Target, an addiction module antidote protein of the HigA family from Yersiniaceae: MSVQHPGEVIQAAVEASGLTLRQVGEKVGISHATLSRLINKKAQLTAEAAVKLGGFCNETPLALLSIQNRYDLAQIMGDDAQI
Starting design, a minibinder: SGYYEKLSLEELKKIGEEIFEIGRIFRETGEFDPEELRRLYNIAAANPEKLGDPELDFLKELDVDAEDLKKESRFKISIYIEDIELFAEAALAQ

This is the structural model for those sequences.
Amino acid sequence: MSVQHPGEVIQAAVEASGLTLRQVGEKVGISHATLSRLINKKAQLTAEAAVKLGGFCNETPLALLSIQNRYDLAQIMGDDAQI
Amino acid sequence: SGYYEKLSLEELKKIGEEIFEIGRIFRETGEFDPEELRRLYNIAAANPEKLGDPELDFLKELDVDAEDLKKESRFKISIYIEDIELFAEAALAQ
Repeated sequence: MSVQHPGEVIQAAVEASGLTLRQVGEKVGISHATLSRLINKKAQLTAEAAVKLGGFCNETPLALLSIQNRYDLAQIMGDDAQI
Repeated sequence: SGYYEKLSLEELKKIGEEIFEIGRIFRETGEFDPEELRRLYNIAAANPEKLGDPELDFLKELDVDAEDLKKESRFKISIYIEDIELFAEAALAQ
């Protein structure tokens, strides 16, 4: 089982919302550029972004950051599927 | 001028119109031309500074070829189009 990136959770929430990325960004207070980079796995989720996205994603900020931490550890350790 | 060359403002406005057209077609029909999307994305990535909008600096050339691009999910294609629609808006606002 591959290790999830928080961008996958964000993408699923955006897709389910039916909103454009701009509309989501305006709603949560995060730029389109940052959201695009997170969804494309080109940026790490910061604590500030996790707070802003938590309610929209139906996740606690800590849950989102835990996904990021598991992803980061998997990249360093070479293991995947740590849940 | 070169391939993804620095274009004049008038040329960038035409690119912006092309971007909005492919976005409209995609949203109406679900269809897109992978070569055209790739071309427009890479033109936008090569010309962000002419528009004076630092929010466009995130645009980088696509690193996937057209065959791989057409395999992407519909949602992912919509994000690529939204990325360059930011460029198109800036270009047409000039």

Everything below, structures and outcomes alike, is computed by a prediction model; none of it has been measured at the bench.

## Design 1: K13R

Introducing K13R into the starting design, our first template, is predicted to leave binding to the target about the same. The binder's K13 sits on helix 1 and has no steady contact with the target, and R13 has none either. The edit also keeps the positive charge, so it is probably too conservative, and too far from the interface, to matter. The template stays as it was, with K13.

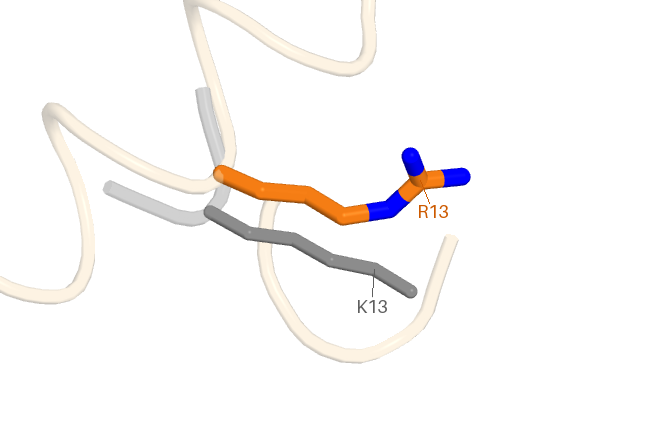
Close-up of K13R, old side chain in gray and new one in orange; target residues would be blue, but none is close enough to be drawn. The close-ups each come from a single predicted structure, whose polar contacts are dashed; some don't hold up in repeat predictions, and the text doesn't count them.

## Design 2: K76H

Comment attached to K76H: seems to help binding, by the model's estimate. In the template, K76 on the binder's helix 4 hydrogen-bonds to the target's N40. H76 gives up that bond and makes only light contact with the target's Q11, I39 and N40. Elsewhere, the binder's F58 now also packs against the target's S36, and the binder's E61 packs against R37 and forms a salt bridge with it. The gain may therefore come from this resettling more than from H76 itself, though the contacts can't prove it. H76 is carried forward.

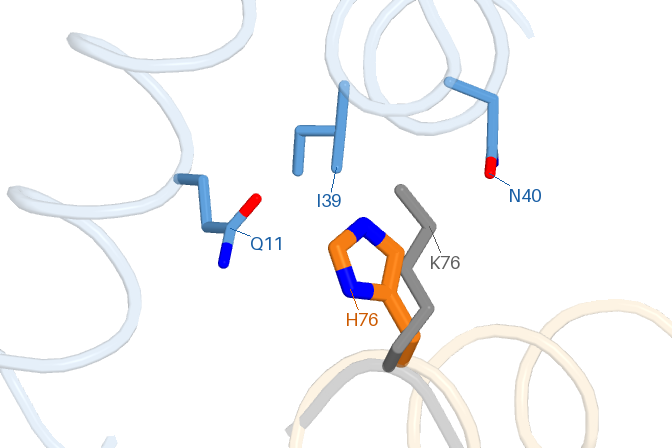
Close-up of K76H with the target's Q11, I39 and N40.

## Design 3: I79Q

Against the target, the I79Q variant is predicted to perform worse than the template. I79, on helix 4 of the binder, packs against the target's L21, one greasy side chain against another. With Q79 the model no longer settles on a reliable placement for the binder. A likely reason is polarity: glutamine's amide is a poor partner for leucine. I79 stays.

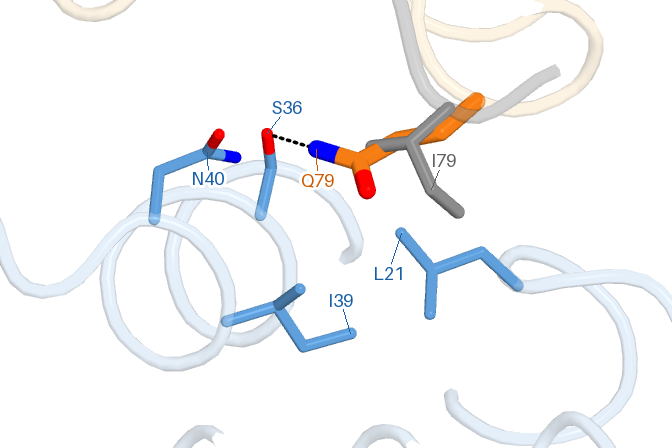
Close-up of I79Q with the target's L21, S36, I39 and N40.

## Design 4: H76T

Our model estimates that H76T greatly diminishes binding. This edit returns to position 76, where the template's histidine lightly touches the target's Q11, I39 and N40. With T76 the predicted placement becomes unreliable. Threonine is smaller than histidine and has no aromatic ring, so it may simply offer too little to this patch. Both lysine and histidine, the longer side chains tried here, give a settled complex. The template keeps H76.

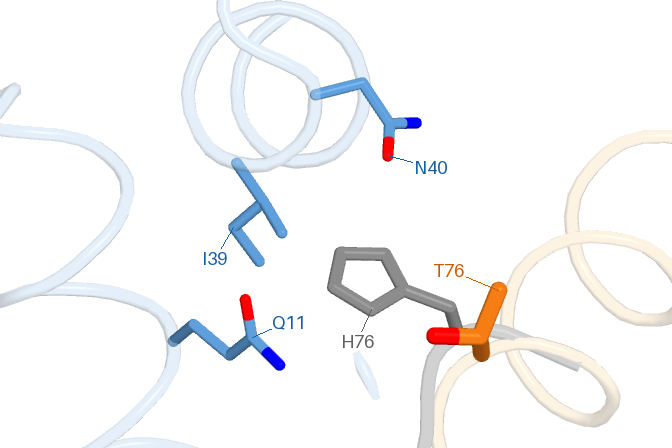
Close-up of H76T with the target's Q11, I39 and N40.

## Design 5: E55L

Flagging E55L — probably much looser than the template. E55 lies on the binder's helix 3 and only grazes the target's S31 and A33. Replacing it with leucine removes a negative charge and adds a greasy side chain, and the model loses confidence in where the binder sits. So slight a contact doesn't explain so large a drop, and the cause stays open. E55 is retained.

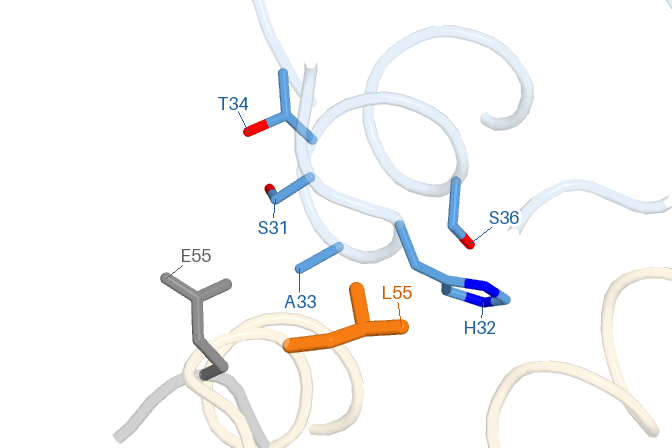
Close-up of E55L, the variant laid onto the earlier design's pose, with the target's S31, H32, A33, T34 and S36.

## Design 6: I22L

Introducing I22L is expected to leave binding to the target roughly intact. I22 is on helix 1 of the binder and makes no steady contact with the target, and L22 makes none either. The two side chains are equally greasy and similar in size, which probably lets the binder absorb the swap. The template keeps I22.

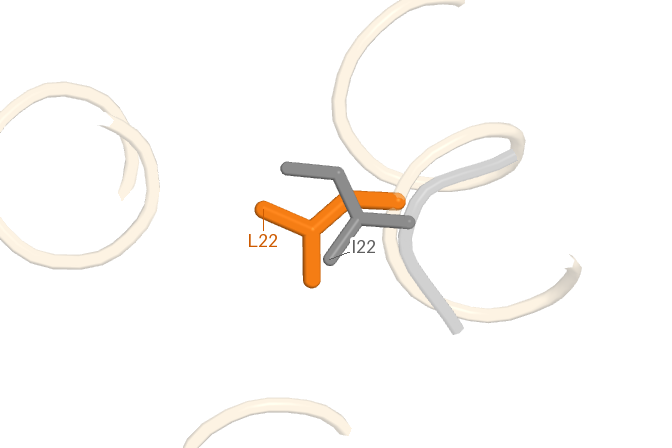
Close-up of I22L; no target residue is close enough to be drawn.

## Design 7: E82L

Comment attached to E82L: seems to hurt binding badly, as modelled. E82, on the binder's helix 4, does two jobs in the template: it packs against the target's T20, and its side chain hydrogen-bonds to the backbone of the target's L21. Leucine could still pack, but it can't hydrogen-bond through its side chain, and the complex is no longer placed with confidence. The lost bond is the likeliest reason. E82 stays.

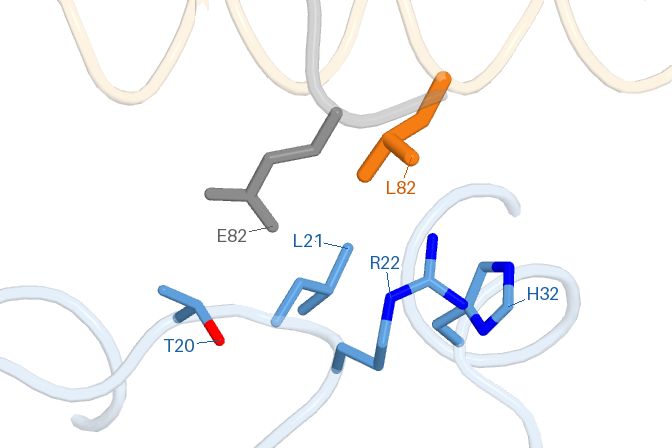
Close-up of E82L with the target's T20, L21, R22 and H32.

## Design 8: E82Q

Against the target, the E82Q variant is predicted to perform better than the template. Q82 keeps both of E82's contacts, packing against the target's T20 and hydrogen-bonding through its side chain to the backbone of L21. Glutamine is nearly the same size as glutamate but carries no charge. Perhaps a neutral partner suits this spot better, though the listed contacts are the same before and after and don't show why. Q82 joins H76 in the template.

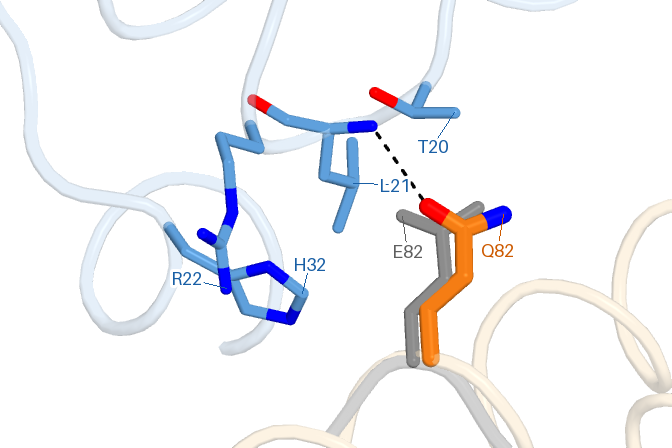
Close-up of E82Q with the target's T20, L21, R22 and H32.

## Design 9: E61D

Our model estimates that E61D does not noticeably change binding. E61, on the binder's helix 3, packs against the target's R37 and forms a salt bridge with it. D61 keeps the salt bridge but loses the packing, while the binder's Y80 picks up a hydrogen bond to the target's N40. Aspartate has the same charge on a shorter side chain, so the charge is probably what counts most here. The template keeps E61.

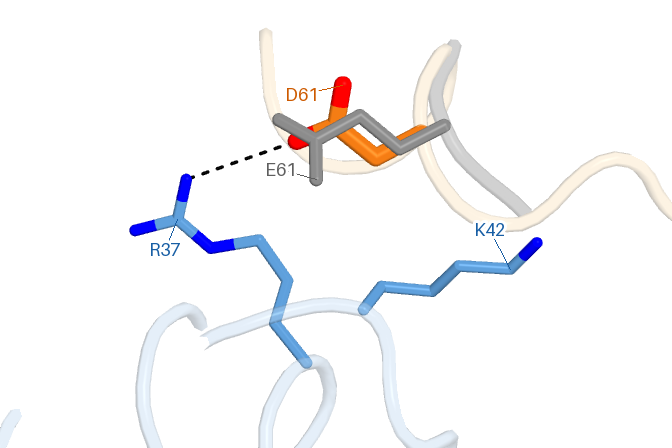
Close-up of E61D with the target's R37 and K42.

## Design 10: P48V

Flagging P48V — probably indistinguishable from the template. P48 sits on helix 2 of the binder, without steady contact with the target, and V48 is no different. Swapping a proline can disturb a helix, but nothing of the kind shows up in this prediction. Distance from the target is the simplest explanation. P48 remains.

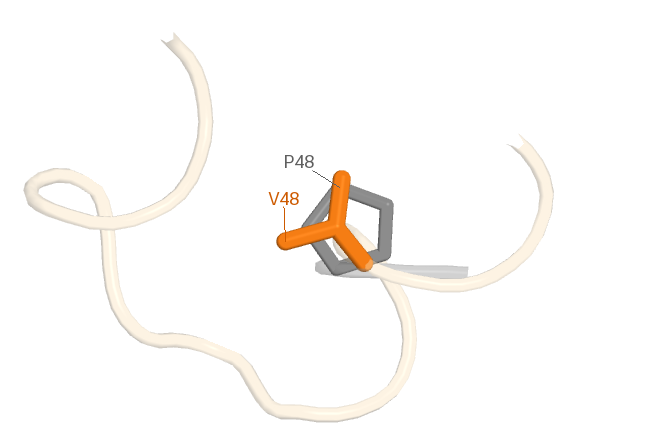
Close-up of P48V; no target residue is close enough to be drawn.

## Design 11: Q82H

Introducing Q82H is predicted to lower binding to the target sharply. The template's Q82 packs against the target's T20 and hydrogen-bonds to the backbone of L21. Histidine is polar too, yet the model can't place this variant reliably. Its bulky ring probably fits less well than glutamine's slim amide, so being polar is not enough at this position. Q82 stays.

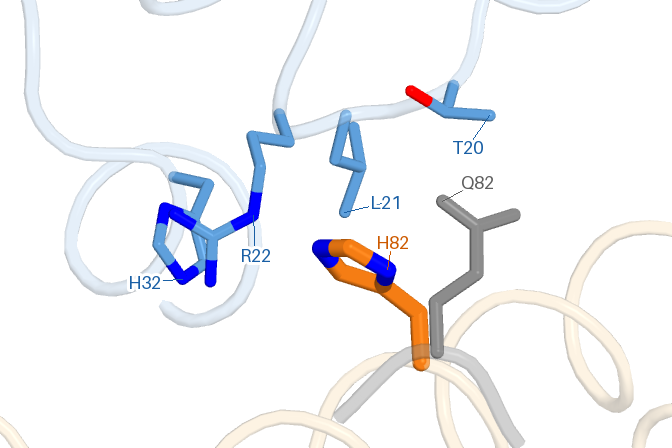
Close-up of Q82H with the target's T20, L21, R22 and H32.

## Design 12: D83V

Comment attached to D83V: seems to hurt binding severely, on the model's reading. D83 is the neighbor of Q82 on the binder's helix 4, and it hydrogen-bonds to the target's H32 and S36. Valine has neither the charge nor any side-chain group that can hydrogen-bond, and the predicted placement falls apart. Losing those bonds to two polar target residues is the probable cause. D83 is kept.

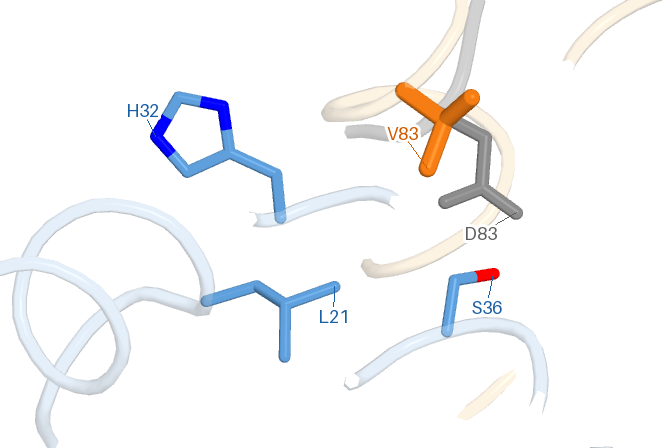
Close-up of D83V with the target's L21, H32 and S36.

## Design 13: Q82M

Against the target, the Q82M variant is predicted to perform far worse than the template. Methionine is about as long and flexible as glutamine, which makes this a useful comparison: the size is similar and the polarity is gone. Q82's packing against T20 and its hydrogen bond to the backbone of L21 give way to a complex the model can't place with confidence. The missing amide is the likely reason. Q82 stays.

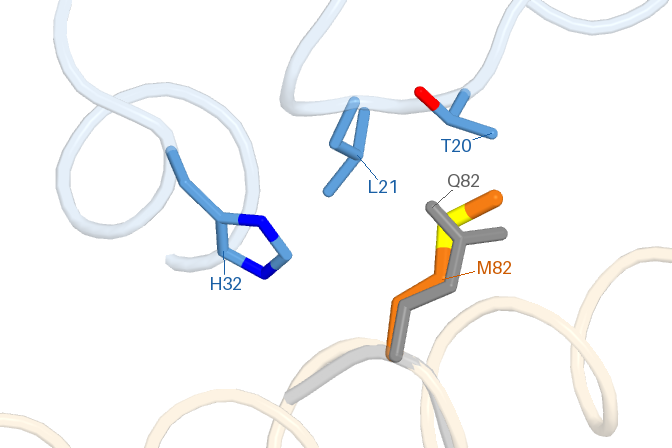
Close-up of Q82M, the variant laid onto the earlier design's pose, with the target's T20, L21 and H32.

## Design 14: Q82I

Our model estimates that Q82I strongly diminishes binding. Isoleucine is greasy like methionine, but stiffer and branched. It can't replace the side-chain hydrogen bond to the backbone of the target's L21, and again no dependable placement emerges. The result fits the same inference as leucine and methionine: a greasy side chain leaves a polar need unmet. The template holds on to Q82.

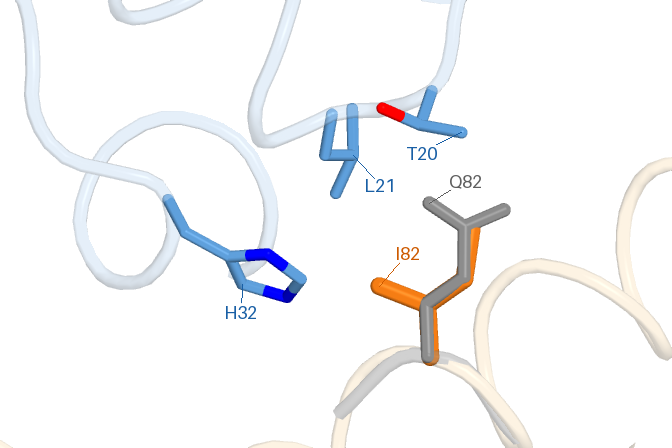
Close-up of Q82I, the variant laid onto the earlier design's pose, with the target's T20, L21 and H32.

## Design 15: Q82R

Flagging Q82R — probably far looser than the template. Arginine can hydrogen-bond, but it is longer than glutamine and positively charged. The contacts with the target's T20 and L21 are no longer reliably predicted, nor is the binder's placement as a whole. Size or charge could be to blame, and this edit changes both at once. Q82 remains in the template.

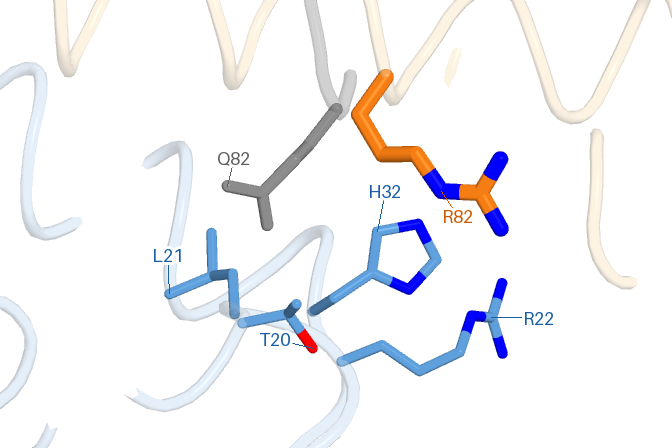
Close-up of Q82R with the target's T20, L21, R22 and H32.

## Design 16: E67M

Introducing E67M is predicted to raise binding to the target. Position 67 is in a loop of the binder and has no steady contact with the target before or after the edit. The changes appear elsewhere: the binder's F75 now also packs against the target's I39, H76 trades a hydrogen bond to N40 for one to Q11, and L62 loses its packing against N40. The edit may act indirectly, through a small shift of the binder, but the contacts don't settle it. M67 is carried forward.

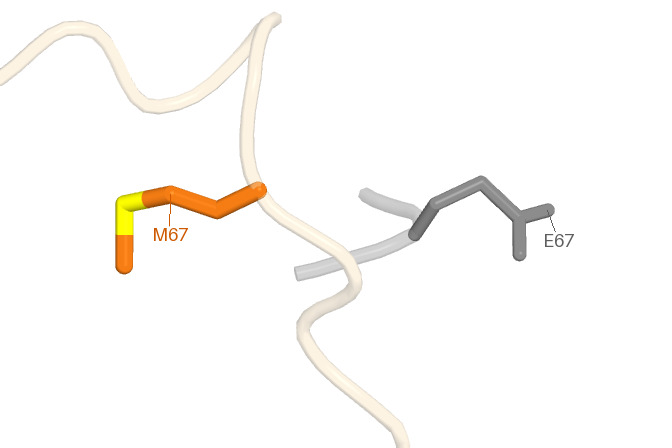
Close-up of E67M, the old binder laid onto the new pose; no target residue is close enough to be drawn.

## The final design

The best design carries K76H, E82Q and E67M, and is predicted to bind far better than the starting design: SGYYEKLSLEELKKIGEEIFEIGRIFRETGEFDPEELRRLYNIAAANPEKLGDPELDFLKELDVDAMDLKKESRFHISIYIQDIELFAEAALAQ

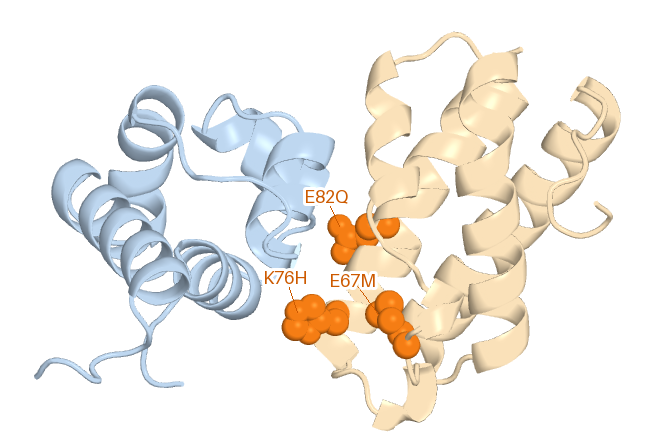
The whole final complex, target in pale blue and binder in pale orange, with the side chains that differ from the start as orange spheres.

## What this target wants from a binder

The predictions favor a binder whose helix 4 carries most of the interface, with helix 3 in support. Position 82 gives the clearest lesson. It wants a slim, polar side chain that packs against the target's T20 and hydrogen-bonds to the backbone of L21. Glutamine is favored over glutamate, while leucine, methionine, isoleucine, histidine and arginine all fare far worse.

Next to it, D83 should stay able to hydrogen-bond to the target's H32 and S36; valine can't. Position 79 wants a greasy side chain against L21, not glutamine. Position 76 favors histidine over lysine, and threonine is best avoided, although part of histidine's benefit may come from contacts elsewhere. At position 61 a negative charge facing R37 seems to be enough, since glutamate and aspartate do about equally well. Leucine at position 55 is also to be avoided, for reasons the contacts leave unclear.

F58, F75, L86 and E89 also contact the target in the final design, with E89 forming a salt bridge to R22, but no edit tests them, so their importance is only inferred. Away from the interface, the mild swaps at 13, 22 and 48 change little. E67M is the reminder that a residue without target contacts can still matter in the prediction.